The target was a thioesterase domain-containing protein from Acidaminococcaceae.

Target sequence: MNKTECLQLLKKFEGSTFIEYCGLKLEDADCGWVRASMPVKEEITNPFGFIHGGAIATLIDTTGGIVCWTVGCKVCTLNLSTSFMDNVKVGHTVFAEANVTCKTNHVIFTEVKVFSDTGDILARGNATMYIVGAYDKIPPRW

Starting nanobody, numbered sequentially along the chain: QVQLQESGGGLVQPGGSLRLSCAASGTNFKDNNMGWYRQAPGKERELVASITSSGLAMYAESVEGRFTISRDNVKNTLYLQMNSLKPEDTAMYYCRDHDTRSWGQGTQVTVSS

Modelled complex:
């Protein structure tokens, strides 16, 4: 996809009930890249008042899947790996930036960086995505 | 070894401007989130501004509208343009690579009449 097509993706993105519950929003996109945000609401915290590790993993999985749309692929998650490095409390906003690192005929590899509203790194993830169809025409160059 | 070298600090009158630079080496600068922090005597180090590898800038409320963070991924250099400087901006300013958690040595900014 070119930048214009990726921006149209942002405008038509409709989260599932779960994604809306988490408050995840797409902020920006380009070919092979996407940024999303998620406010740290009380509903997605752990017992200590920090963002739940599962909520961070949701952000990683969702952005790792959406970034595949920018290269023309519908996908499902084959593998998700997350390293948690730091945390934030209720009231902060967390961000994820996902990049396509490699695309084969059947699989897309992605890397995701999760950071706080100060820019501090909270987690790094890898998502391996299985191609289940075309989202749009696949760019011949990616 | 990550090395961050700040420059551009100095003495300036209230209302004046300064531009800080931070030259980075030994790190994958273009892929890293970067930030400027400051520490006044007797106070804790605080975030001033940060910028992601993708160019998303975030500012402390006290400096928003007056300071601009930017980066040059070709020169591996982080910048802080500081306008409308106030005596309260007097501090040692530090460059940070958020991905490697590395710090520079700092550059002094002094705003006084």
């Amino acid at each position: 996809m070119n930048k214009t097509e990726c921006l149209q993706l942002l405008k038509k993105f409709e989260g599932s009930t779960f994604i809306e519950y988490c408050g995840l929003k797409l902020e920006d996109a380009d070919c092979g890249w996407v940024r999303a945000s998620m406010p740290v609401k009380e509903e997605i915290t752990n017992p200590f008042g920090f963002i739940h590790g599962g909520a961070i993993a949701t952000l990683i999985d969702t952005t790792g899947g959406i970034v595949c749309w920018t290269v023309g692929c519908k996908v499902c998650t084959l593998n998700l790996s997350t390293s948690f490095m730091d945390n934030v409390k209720v009231g902060h906003t967390v961000f994820a930036e996902a990049n396509v690192t490699c695309k084969t005929n059947h699989v897309i590899f992605t890397e995701v960086k999760v950071f706080s509203d100060t820019g501090d790194i909270l987690a790094r993830g890898n998502a391996t995505m299985y191609i289940v169809g075309a989202y749009d025409k696949i760019p011949p160059r990616w | 070894q990550v090395q961050l070298q700040e420059s551009g600090g100095g003495l300036v009158q209230p209302g004046g401007s300064l531009r800080l630079s931070c030259a980075a080496s030994g790190t994958n600068f273009k892929d890293n989130n970067m930030g400027w922090y400051r520490q006044a005597p007797g106070k804790e180090r605080e975030l001033v501004a940060s910028i992601t590898s993708s160019g998303l800038a975030m500012y402390a409320e006290s400096v928003e509208g007056r300071f601009t963070i930017s980066r040059d991924n070709v020169k591996n250099t982080l910048y802080l343009q500081m306008n409308s400087l106030k005596p309260e901006d007097t501090a040692m300013y530090y460059c940070r690579d958020h991905d490697t958690r590395s710090w520079g040595q700092g550059t002094q900014v002094t705003v006084s009449s």

Every structure and effect described here was predicted, and none came from a measurement.

The first mutant combined N32W, L56E and H98Y in the nanobody. N32 in CDR1 had only grazed target K113, L56 in CDR2 had rested on target R35 and F95, and H98 in CDR3 had lain against target G119 and D120, hydrogen bonding to both. Computed binding went down sharply, and the starting nanobody remained the working design. No reliable pose emerged. Added bulk or the new charge may have been responsible, but no mutation could be singled out.

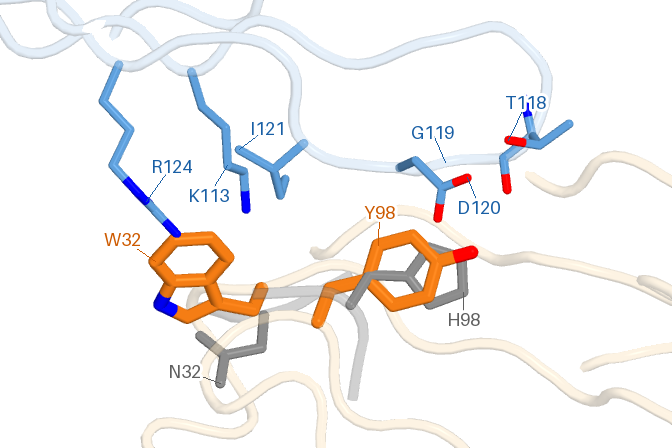
H98Y and N32W are laid onto the earlier pose near target K113, G119 and D120, with old side chains gray, new ones orange and target residues blue. Dashes in these pictures mark polar contacts in a single prediction; a bond that most other predictions lack is treated as absent in the text.

S50L replaced a CDR2 serine that hydrogen bonded to the backbone of target T118. The mutant was predicted to bind far more weakly and could not be placed with confidence. A leucine side chain cannot make that bond, and in this background nothing appeared to offset the loss.

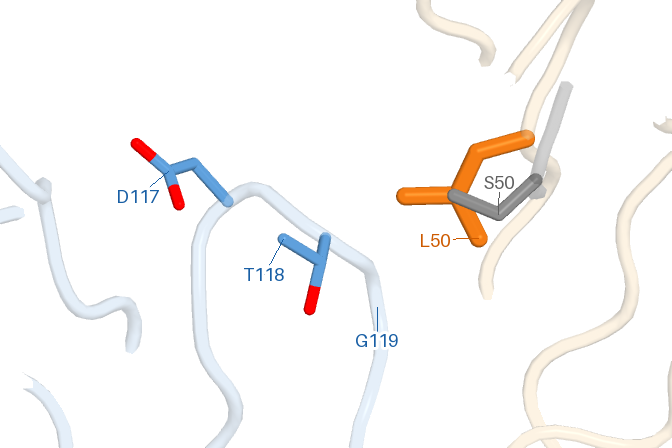
S50L is shown beside target D117, T118 and G119.

D31Y altered a CDR1 residue whose backbone hydrogen bonded to target K113. Predicted binding was essentially unchanged, and the mutation was not kept. Y31 made the same bond, which suggested that the side chain mattered little to this contact.

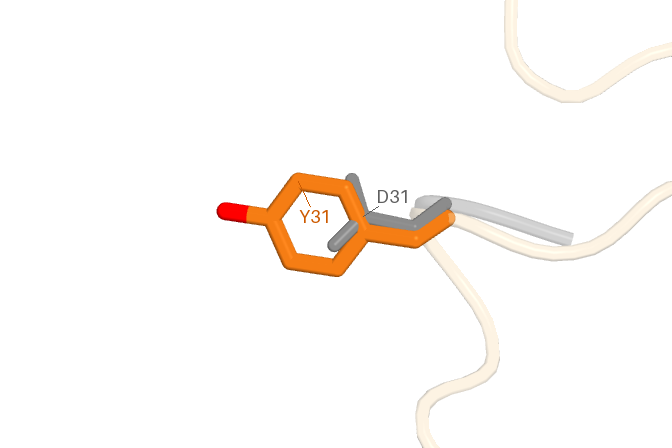
D31Y is shown with no target residue near enough to be drawn.

S50G, S53R and M58L were made together in CDR2. S50 had bonded to the backbone of target T118, S53 had brushed target E97 and K113, and M58 had lain against target D117. The predicted effect was strongly negative, with no dependable pose. Removing the hydroxyl at position 50 or placing arginine near target K113 could have contributed, although the effects were not separable.

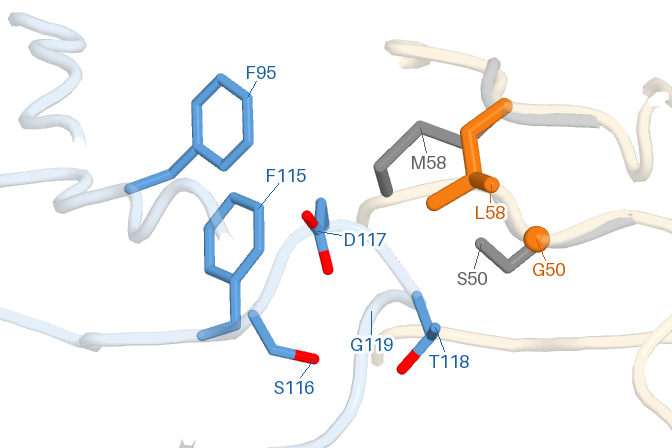
M58L and S50G are laid onto the earlier pose near target F95, F115, D117 and T118.

D99Q neutralized a CDR3 aspartate that formed salt bridges with target K113 and R124 and touched target I121. Predicted binding was greatly reduced. The complex was left uncertain, probably because an amide, though able to hydrogen bond, cannot balance two positive charges.

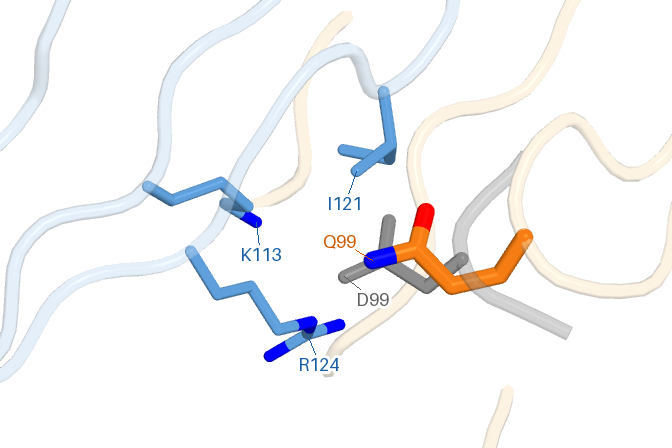
D99Q is shown with target K113, I121 and R124.

H98A removed the CDR3 ring that lay against target G119 and D120, where histidine bonded to both backbones and to the aspartate side chain. The mutant was predicted to bind more tightly and became the working design. A98 made only glancing contact with target G119, D120 and I121, so the contacts did not explain the gain. Possibly the cost of fitting histidine against this loop had outweighed its hydrogen bonds.

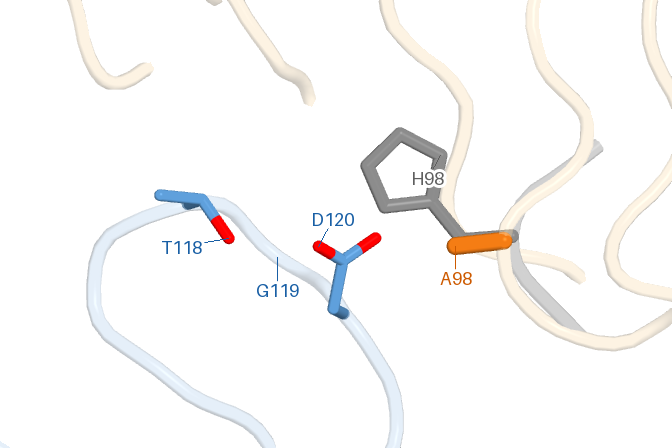
H98A is shown against target T118, G119 and D120.

On this background, T52E changed a CDR2 threonine that sat against target F115. The mutation was computed to be highly unfavorable, and no trustworthy pose was found. A longer, charged side chain was probably ill suited to an aromatic surface with target E97 nearby.

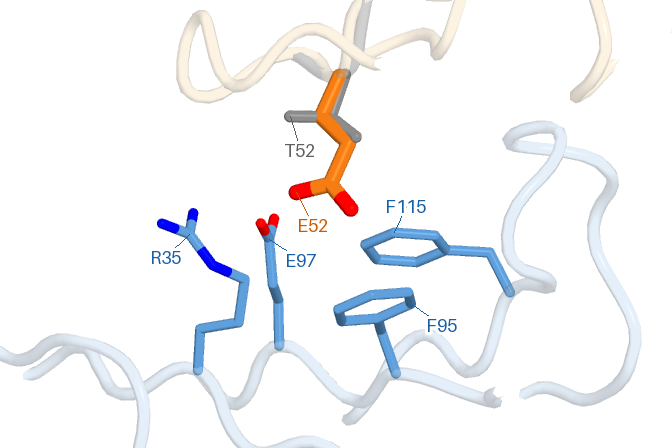
T52E is laid onto the earlier pose among target R35, F95, E97 and F115.

D99L put a hydrophobic residue in place of the aspartate that paired with target K113 and R124 beside I121. Computed binding fell steeply, and the nanobody had no well-defined placement. Any nonpolar contact that leucine could offer target I121 apparently failed to replace the salt bridges.

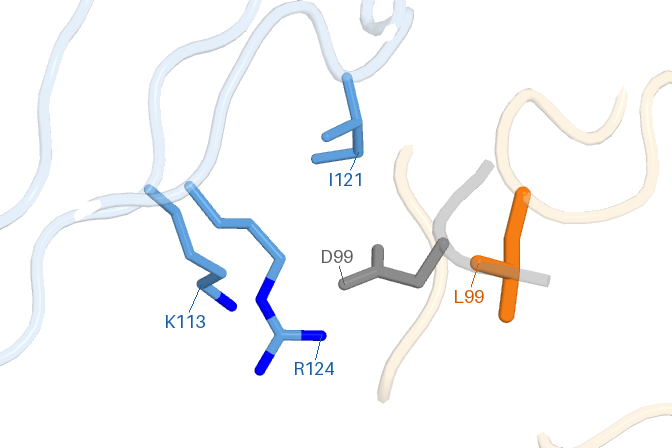
D99L is shown near target K113, I121 and R124.

The next mutant carried S50D, L56M and D99R. On the target, S50 had bonded to the T118 backbone, L56 had covered R35 and F95, and D99 had paired with K113 and R124. Binding was predicted to be much weaker, without a reliable pose. Repulsion between the new arginine and the basic pair was a plausible cause, though the other mutations may have added to it.

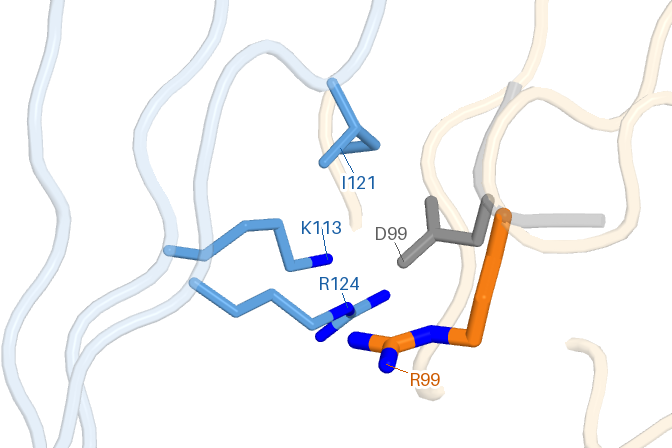
D99R is laid onto the earlier pose beside target K113, I121 and R124.

D99S exchanged the same salt-bridging aspartate for a small polar residue. The predicted effect was large and negative, and the pose was again unresolved. Since glutamine, leucine and serine differ widely in size and polarity, their shared lack of negative charge was the likeliest explanation.

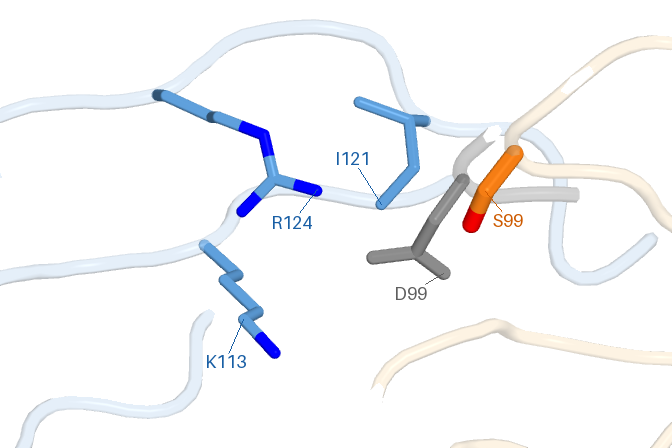
D99S is shown facing target K113, I121 and R124.

M58E introduced a carboxylate where the CDR2 methionine touched target D117. Predicted binding was severely reduced. No convincing complex was obtained, but repulsion between neighboring acids would account for the result.

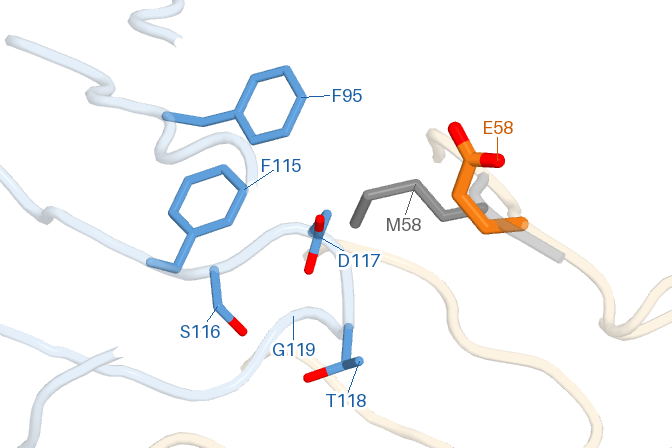
M58E is shown with target F95, F115 and D117.

N33V replaced a CDR1 asparagine that hydrogen bonded to the backbone of target G119. Computed binding went far down, leaving no credible pose. The lost bond may have mattered in this background, or the branched, nonpolar valine may have fitted poorly against the loop.

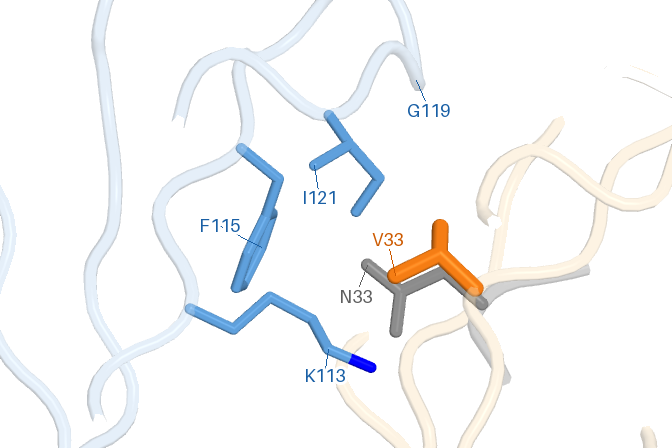
N33V is shown near target K113, F115, G119 and I121.

S54D changed a CDR2 serine that rested on target W33 and hydrogen bonded to target R35 and E97. This mutant was predicted to bind much more weakly. D54 kept the contact with W33 and formed a salt bridge with R35, but it also brought its charge close to E97. That repulsion probably outweighed the new ion pair, whereas a neutral hydroxyl could serve both oppositely charged neighbors.

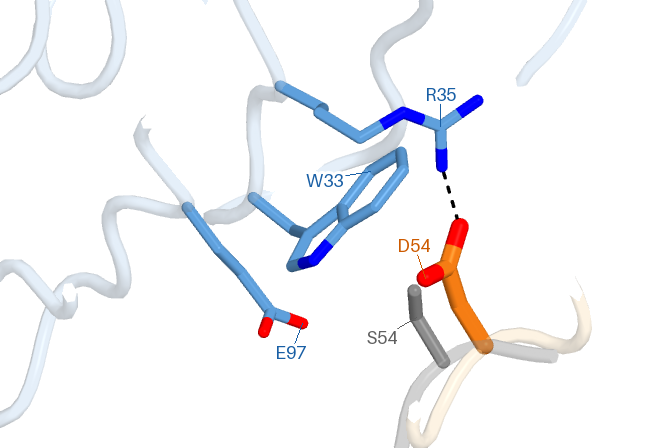
S54D is shown with target W33, R35 and E97.

A98V enlarged the CDR3 alanine that lightly touched target G119, D120 and I121. The change was computed to be very unfavorable and gave no settled pose. Light contact evidently did not imply spare room: valine branches close to the backbone and may have crowded the loop without offering histidine's hydrogen bonds.

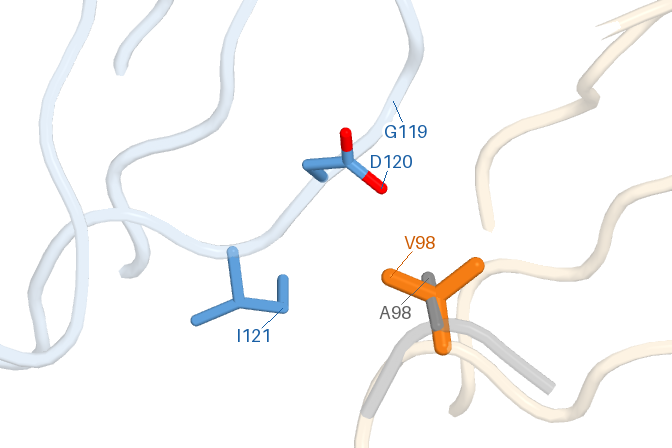
A98V is shown against target G119, D120 and I121.

S50N substituted an amide for the hydroxyl that bonded to the backbone of target T118. Predicted binding was reduced, and the H98A mutant remained the working design. N50 lay against target G119 but lacked the bond to T118, so a polar group may have been partly buried without a partner.

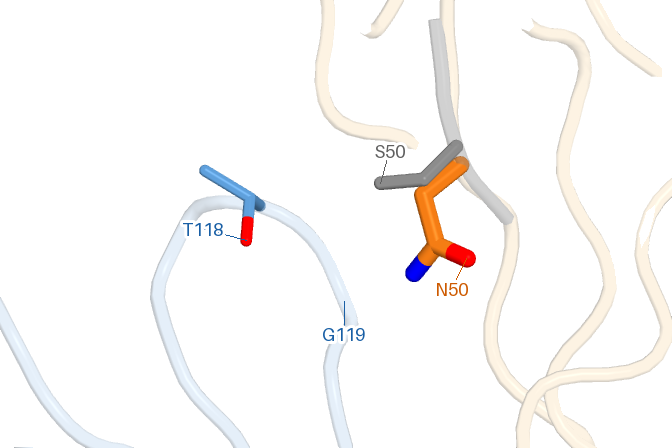
S50N is shown beside target T118 and G119.

L56F placed an aromatic ring where the CDR2 leucine met target R35 and F95. Computed binding went up, and the mutation joined H98A in the working design. F56 retained both contacts and also reached target F115. The broad ring probably covered this aromatic patch more fully, and such rings also pair well with arginine.

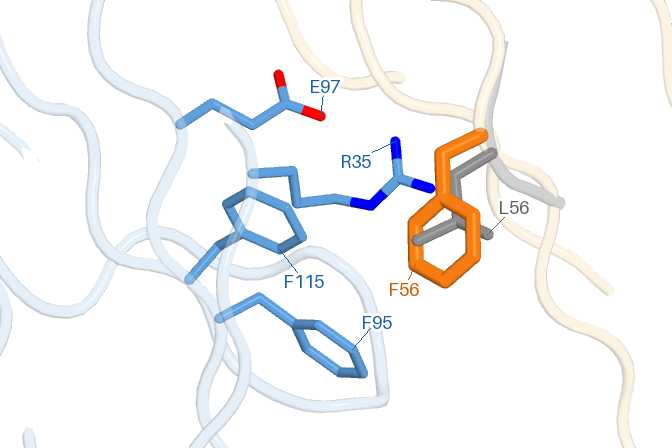
L56F is shown among target R35, F95, E97 and F115.

D31N, S50L and M58I were then added together. The backbone of D31 had bonded to target K113, S50 had bonded to the backbone of target T118, and M58 by now touched target F95, F115 and D117. Predicted binding was improved, and all three were carried forward.

N31 preserved the backbone bond, L50 settled against target F115 and G119, and I58 contacted target F95. Elsewhere in the nanobody, framework Y37 gained a bond to the backbone of target T118, T52 closed on target E97 and A98 on target I121, while N33 lost its bond to target G119. S50L alone had been strongly unfavorable in the starting nanobody, so its effect appeared to depend on its surroundings. Y37 may have taken over the serine's role while L50, F56 and I58 formed a joint nonpolar surface, but no single mutation could be credited.

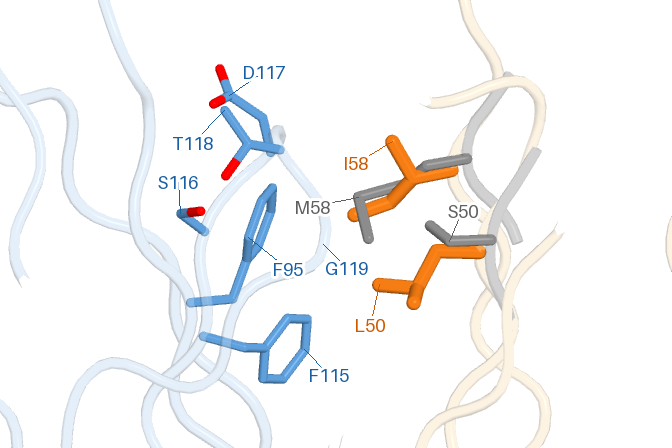
M58I and S50L are shown with target F95, F115, D117, T118 and G119.

This mutant, carrying D31N, S50L, L56F, M58I and H98A, was the best overall. It was predicted to bind far more tightly than the starting nanobody, and its interface was modelled with confidence.

Final sequence: QVQLQESGGGLVQPGGSLRLSCAASGTNFKNNNMGWYRQAPGKERELVALITSSGFAIYAESVEGRFTISRDNVKNTLYLQMNSLKPEDTAMYYCRDADTRSWGQGTQVTVSS

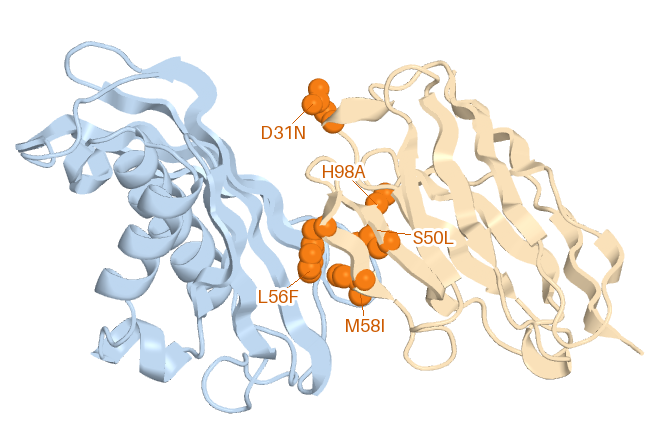
The whole final complex is shown with the target pale blue, the nanobody pale orange and the side chains that differ from the start as orange spheres.

Taken together, the predictions favored a binder with an acidic anchor and a nonpolar patch. The anchor was aspartate at binder position 99, paired with target K113 and R124 and accompanied by a salt bridge from binder R96 to target D120. The patch covered target F95 and F115, with an aromatic ring at binder position 56 and, in combination, aliphatic residues at 50 and 58. Small neutral hydroxyl residues suited binder positions 52 and 54 near target E97, and alanine suited position 98 against the target loop from G119 to I121. Binder position 31 acted through its backbone and tolerated different side chains.

The predictions disfavored removing the charge at binder position 99, introducing acids at 52, 54 or 58 near target E97 and D117, and placing valine at 33 or 98. Giving up the hydrogen bond from position 50 to the target T118 backbone accompanied better predicted binding only when another binder residue supplied one.